# Editing a minibinder against a LysR substrate-binding domain

The target is a LysR substrate-binding domain-containing protein from Bacillales.

Target sequence: MPLLEEEIFLSVPSNHPFADRDSISLEEVKDEIFINRFIGYEFRDLCDHFCSQAGFTANTSIELEEAGAILRLVELGAGISFTPQLSLLNKWGPNTVQLRISNPNCKRTIGIAWNKEHYLTKAAVEFRQFTVDFFRNIVSTYYHQT

Starting binder: EELAKEVFKYFESSGEAKVLRLLADEFRKVKEQKGGEEVDVEELKKDFKIFVKDSDGRILDDRR

Predicted structure:
């Protein structure tokens, strides 16, 4: 069951030539230097898939684990990075610009799964609804405020 | 709001199992505050899995 669809942006320094753009095609940045998570991270696999869909392999000069550190390096002009929309709740990298990626479609879906053949207790059914309500509140609070 | 920020920190690090734990713990706190039955967090975790799909519908795994 889907809970949330999250757009993935491209973060650039505020003085980047594309900083004034409403959106970009990912191919337009194929020659840029990327700051990525380490290989083997789910988010890294997602980003590599986006670049592959655009027809290129990202030039990754720096690999980090922490989103805040990545955005600080972007802010300093060390490269560009992929940034999930909800990472911005933490207000990291205030001097970066987030660009929408028009092609390919850069989104991910967060969901909850259970075995439909397994009887769920009353508490389990209530927990499922609690989880649905949690993500619904995030959508209404943060996505409608864009 | 604090729970939302903590949850999304784990999605950045492929922490789907930790997200499930955080939500189950918060649910337990809410149920116990309202005088409801005690909640077995470990049993809830067995029933459910949080997953992430890409735009092609592929489920993403943590490979760390």
């Amino acid at each position: 069951m889907p809970l949330l669809e999250e757009e993935i942006f491209l973060s650039v320094p505020s003085n980047h030539p594309f900083a004034d753009r409403d959106s970009i095609s990912l191919e337009e940045v194929k020659d840029e230097i990327f700051i990525n998570r380490f290989i083997g991270y789910e988010f890294r696999d997602l980003c590599d898939h986006f670049c592959s869909q655009a027809g290129f392999t990202a030039n990754t000069s720096i690999e980090l684990e922490e989103a805040g550190a990545i955005l600080r390096l972007v802010e300093l002009g060390a490269g560009i990075s992929f940034t999930p929309q909800l990472s911005l709740l933490n207000k990291w990298g205030p001097n970066t610009v987030q660009l929408r990626i028009s092609n390919p479609n850069c989104k991910r879906t967060i969901g909850i799964a259970w075995n439909k053949e397994h009887y769920l207790t009353k508490a389990a059914v209530e927990f499922r609804q609690f989880t649905v309500d949690f993500f619904r509140n995030i959508v209404s609070t943060y996505y409608h405020q864009t | 709001e604090e729970l939302a920020k903590e949850v999304f920190k784990y999605f950045e690090s492929s922490g789907e199992a930790k997200v499930l734990r955080l939500l189950a713990d918060e649910f337990r706190k809410v149920k116990e505050q309202k005088g409801g039955e005690e909640v077995d967090v470990e049993e809830l975790k067995k029933d459910f899995k949080i997953f992430v799909k890409d735009s092609d519908g592929r489920i993403l795994d943590d490979r760390r």

All structures and binding effects described here are computed, not measured.

Mutant 1. D47A+L60M leaves predicted affinity about the same as in the starting design, which remains the running best. The binder's Asp47 rests against target Leu120, whereas the shorter alanine only grazes that area. In a binder loop, methionine takes over Leu60's contacts with target Glu42 and Leu46, one hydrophobic side chain standing in for another.

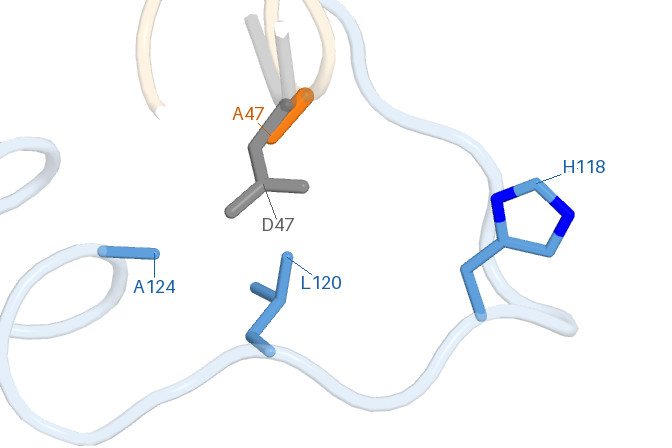
D47A near target His118, Leu120 and Ala124, with the old side chain gray, the new one orange and target residues blue. In every panel, a dashed line is a polar contact in that particular model; only those that persist from model to model count as bonds in the text.

Mutant 2. With D61P+R64N, computed binding is essentially unchanged. Binder position 61 hardly reaches the target as either residue, and Asn64 gives up the arginine's contact with target Tyr41. These two tail side chains appear to contribute little, and neither edit is kept.

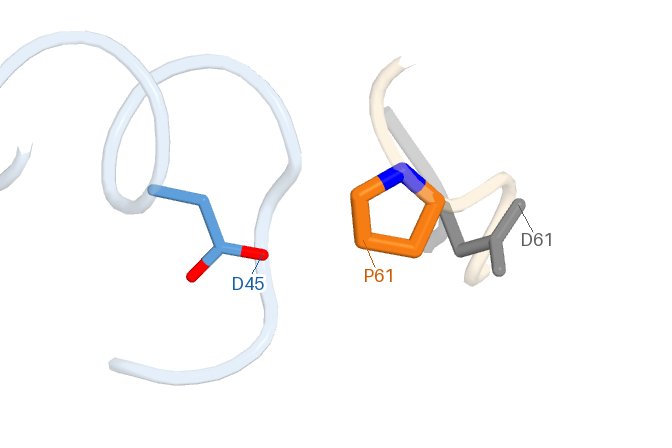
D61P beside target Asp45.

Mutant 3. L3Y+K31F makes no clear difference to the modelled interaction and is set aside. In the binder's first helix, Tyr3 meets target Phe134 as leucine does. In its second, Phe31 replaces a salt bridge to target Glu126 with simple packing. Neither ring finds a new partner.

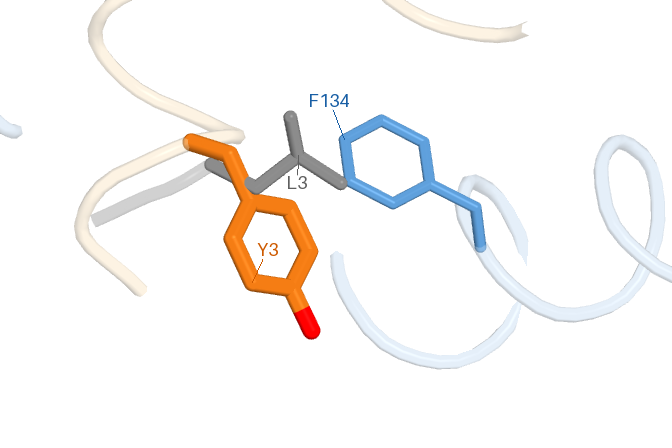
L3Y beside target Phe134.

Mutant 4. Predicted affinity increases with K5E+F8V+F51Y, which becomes the running best. On the binder's strand, Tyr51 preserves the contacts with target Gly111, Ile112 and Ala113 and adds a hydrogen bond to the backbone of target Met1. In the first helix, position 5 shifts from target Leu89 to Asn90, while Val8 keeps target Leu86 and Leu89 but loses Leu4, Phe135 and Ile138. The tyrosine hydroxyl is a plausible source of the gain, though no edit is tested alone.

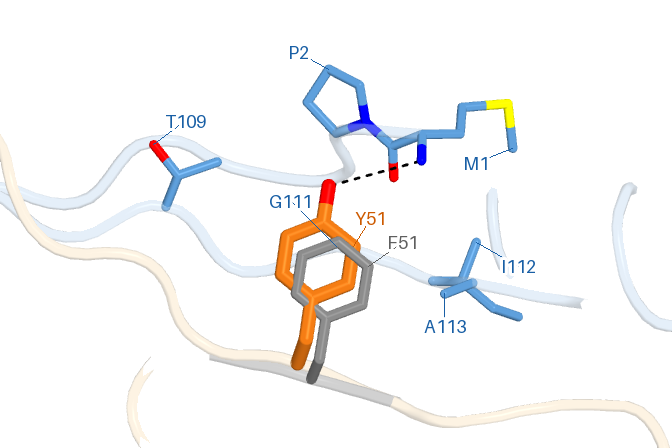
F51Y among target Met1, Gly111, Ile112 and Ala113.

Mutant 5. L20A+D56H+L60S sends computed binding sharply down, and the binder can no longer be placed reliably on the target. In the running best, Leu20 of the second helix lies against target Phe127, while the binder's loop residues Asp56 and Leu60 hydrogen-bond to target His49 and touch target Leu46, respectively. Shrinking both leucines probably removes hydrophobic support, but the histidine may share the blame.

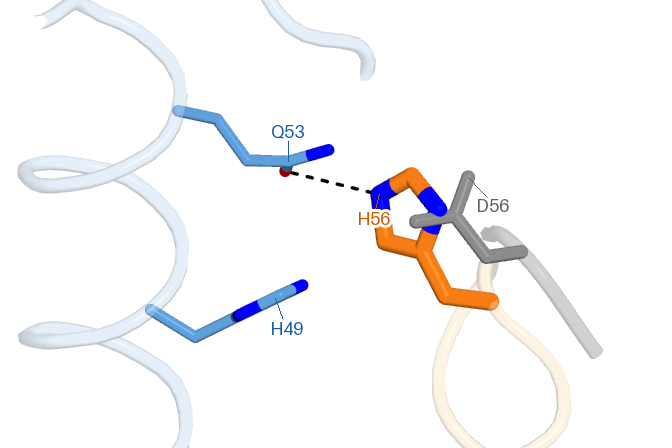
D56H near target His49 and Gln53.

Mutant 6. The modelled interaction gets weaker with V7Y+F27H. Binder Tyr7 extends beyond target Phe134 to Leu86, Phe135 and Ile138, but binder Phe11 loses its own contact with Phe135. In the second helix, His27 stays on target Phe127 and Phe130 and loses Glu126. Crowding by tyrosine, or a polar ring on an aromatic surface, could explain the decline.

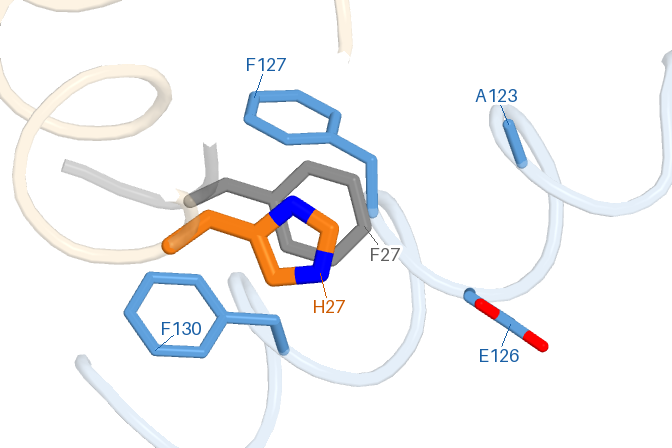
F27H near target Glu126, Phe127 and Phe130.

Mutant 7. For A4I+F27H+D62Q, predicted affinity is lower. Binder Ile4 gains target Tyr142, and position 62 in the tail loses only glancing contacts. His27 retains the phenylalanine's target partners, so the contacts alone do not explain the result. Its presence in two weaker mutants suggests that histidine is too polar for this patch.

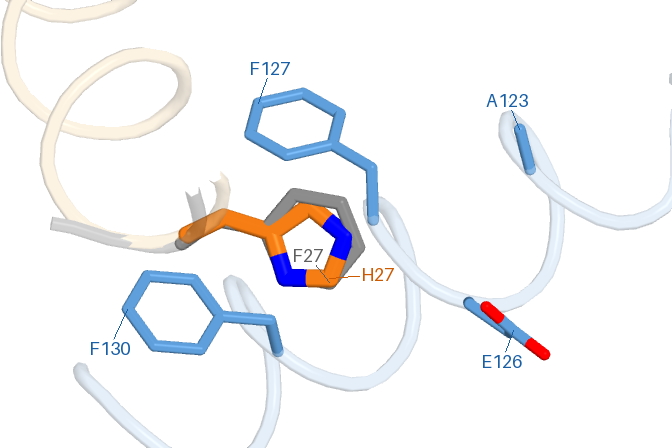
F27H with target Ala123, Glu126, Phe127 and Phe130.

Mutant 8. Computed binding goes down with V7I+A24Q. Binder position 7 still touches target Phe134, and position 24, in the second helix, still touches target Phe127. No lost contact accounts for the drop, although a longer, polar glutamine may fit poorly where alanine sits against a ring.

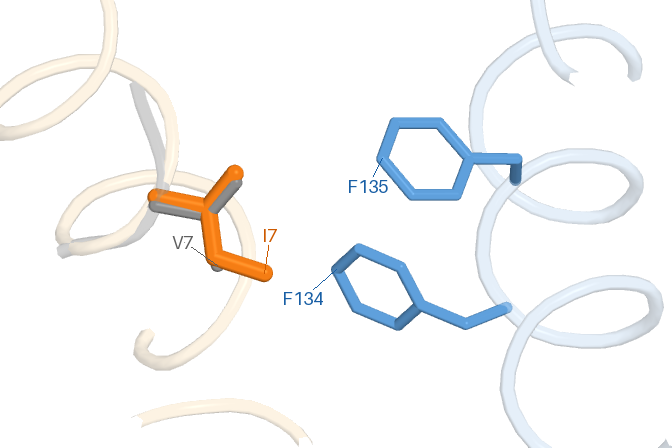
V7I beside target Phe134 and Phe135.

Mutant 9. E1S+S55N makes the modelled interaction much stronger, and both edits are carried forward. The binder's loop residue Ser55 only brushes the target. Asparagine, whose amide both donates and accepts hydrogen bonds, bonds to target His49, Gln53 and the backbone of Asn105, and leans on Phe50. Elsewhere, binder Ser14 engages target Glu42 and binder Asp54 meets His49, although binder Glu12 loses its salt bridge to target Arg37. Since Ser1 makes no lasting contact, Asn55 is the likelier contributor.

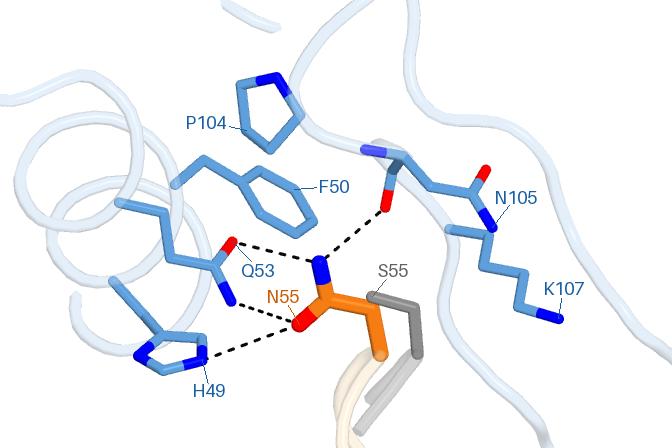
S55N among target His49, Phe50, Gln53 and Asn105.

Mutant 10. Predicted affinity holds roughly steady with K49M+I50L+R64A, so the running best stands. On the binder's strand, Met49 keeps the backbone hydrogen bond with target Ala113, which needs no particular side chain, and Leu50 covers target Ile112 as isoleucine does. Removing the binder's Arg64 from target Tyr41 again has no evident cost.

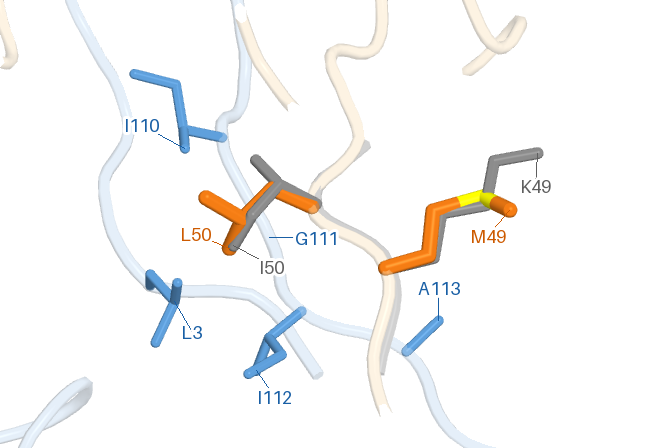
I50L and K49M along target Ile110, Gly111, Ile112 and Ala113.

Mutant 11. With F11L+D47A, computed binding goes up, giving a new running best. In the first helix, Leu11 stays against target Ile110 and Phe135, and its backbone gains a hydrogen bond to target Arg108. Binder Glu12 recovers the salt bridge with target Arg37, and binder Val7 reaches Phe135. Ala47 loses target Leu120 and was part of the neutral mutant 1, so the gain more likely comes from the smaller leucine letting the helix settle.

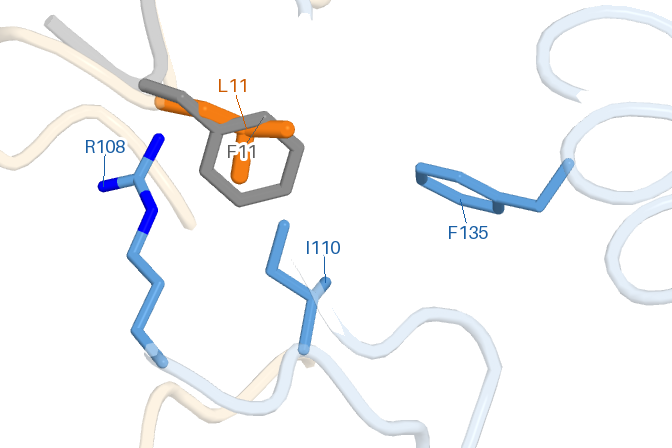
F11L among target Arg108, Ile110 and Phe135.

Mutant 12. L3F+E12N+K53R yields about the same predicted affinity and is not retained. Binder Asn12 gives up the salt bridge but hydrogen-bonds to target Ser87, Arg108 and, through its backbone, Arg37, which may compensate for the lost charge. Binder Phe3 stays on target Phe134, and binder Arg53 maintains the backbone pairing with target Thr109.

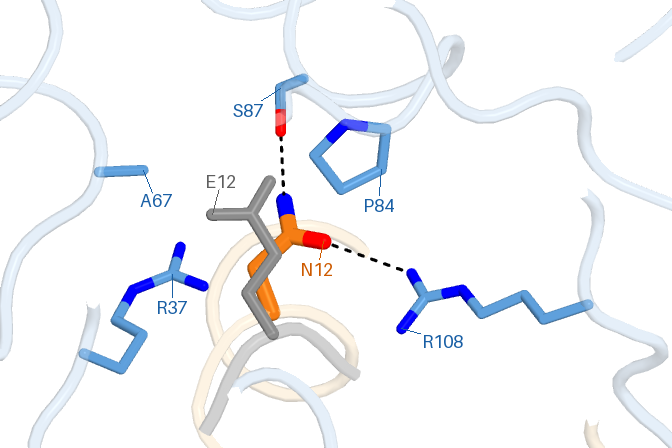
E12N near target Arg37, Pro84, Ser87 and Arg108.

Mutant 13. Predicted affinity decreases greatly with F27L+I50T. Binder Leu27 still touches target Phe127 and Phe130 but loses Glu126. On the strand, Thr50 no longer covers target Ile112 and only skims Gly111. The binder's Ser14 and Asn55 also lose hydrogen bonds to target Glu42 and His49, respectively. Both edits reduce hydrophobic bulk, and either could be responsible.

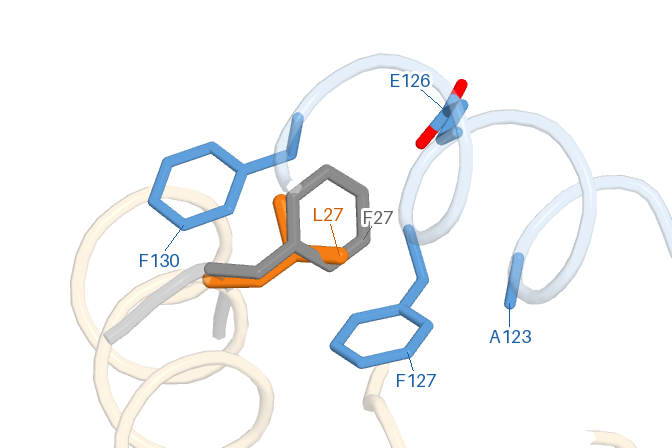
F27L near target Glu126, Phe127 and Phe130.

Mutant 14. L3M+L44P+Y51Q weakens the modelled interaction. Binder Gln51 keeps the strand pairing but loses the hydrogen bond to target Met1 and the packing against Gly111 and Ile112. Binder Pro44 still meets target Ala124 and Phe127, yet proline may distort the third helix. Binder Met3 keeps target Phe134 and seems the least likely cause.

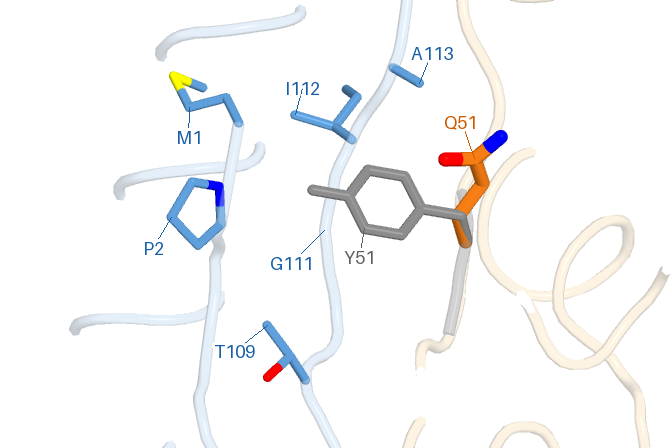
Y51Q among target Met1, Gly111, Ile112 and Ala113.

Mutant 15. For V7L+L23F+N55L, computed binding goes down. The larger helix residues Leu7 and Phe23 touch more of the target's hydrophobic face, but binder Leu11 loses target Arg108 and Phe135, perhaps through crowding. In the loop, Leu55 cannot make asparagine's hydrogen bonds. The extra packing apparently fails to repay these losses.

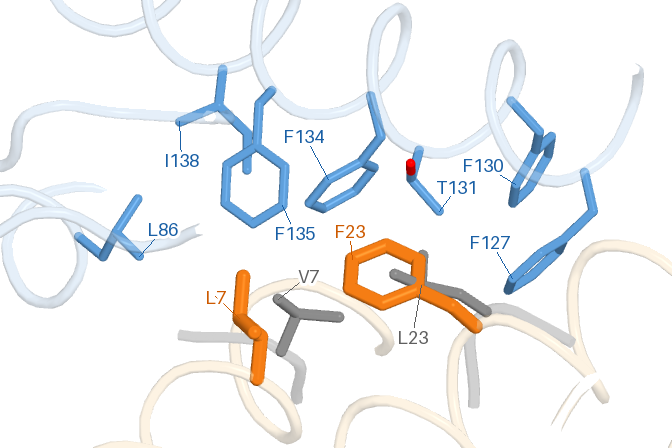
L23F and V7L near target Leu86, Phe127, Phe130, Phe134 and Phe135.

Mutant 16. Predicted affinity is lower with F27W+Y51L+L60Y. Binder Trp27 has the same partners as phenylalanine, and binder Tyr60 adds target Asp45. Leu51, like glutamine before it, forfeits the bond to target Met1 and the packing against Gly111 and Ile112, which suggests that tyrosine matters here. Binder Asn55 also loses target His49 and Phe50, so the cause may be shared.

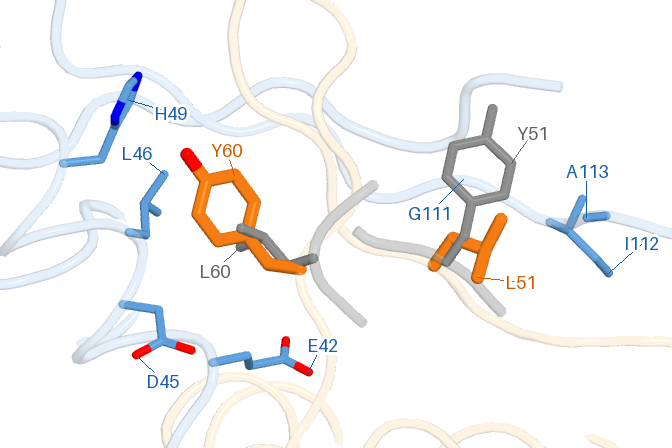
Y51L and L60Y with target Glu42, Asp45, Leu46, Gly111, Ile112 and Ala113.

The best design overall is mutant 11, which carries E1S+K5E+F8V+F11L+D47A+F51Y+S55N and has a much higher predicted affinity than the start.

Final binder: SELAEEVVKYLESSGEAKVLRLLADEFRKVKEQKGGEEVDVEELKKAFKIYVKDNDGRILDDRR

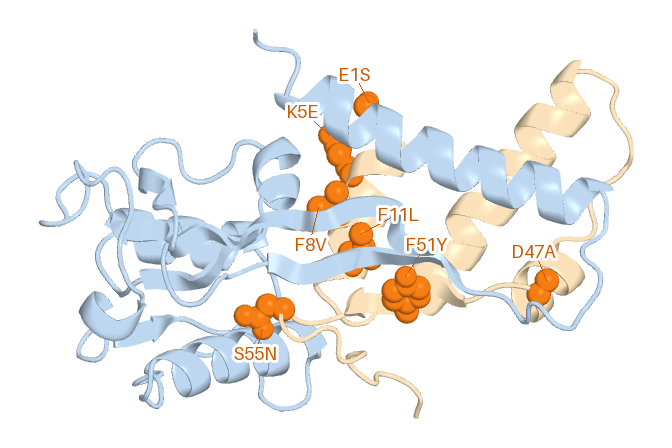
The final complex, with the target pale blue, the binder pale orange and side chains that differ from the start as orange spheres.

The predictions favor a binder that covers the target's aromatic face, Phe127, Phe130, Phe134 and Phe135, with well-fitted hydrophobic side chains. On the binder these are Val7, Leu11, Leu20, Leu23, Ala24 and Phe27, supported by Leu44 and the unedited Phe48. They also favor a strand paired with target Thr109, Gly111 and Ala113, carrying isoleucine or leucine at binder position 50 and tyrosine at 51. At the polar sites, they favor binder Asn55 facing target His49, Gln53 and Asn105, and glutamate or asparagine at binder position 12 facing target Arg37 and Ser87.

Binder positions 3, 31, 47, 49, 53, 61 and 64 look tolerant. Changes to avoid, because they accompany lower predicted affinity, include extra bulk at 7 or 23, a small residue at 20, polar residues at 24, 50 or 60, proline at 44, and the tested replacements of Phe27, Tyr51 and Asn55. Since every mutant combines edits, each of these preferences is an inference.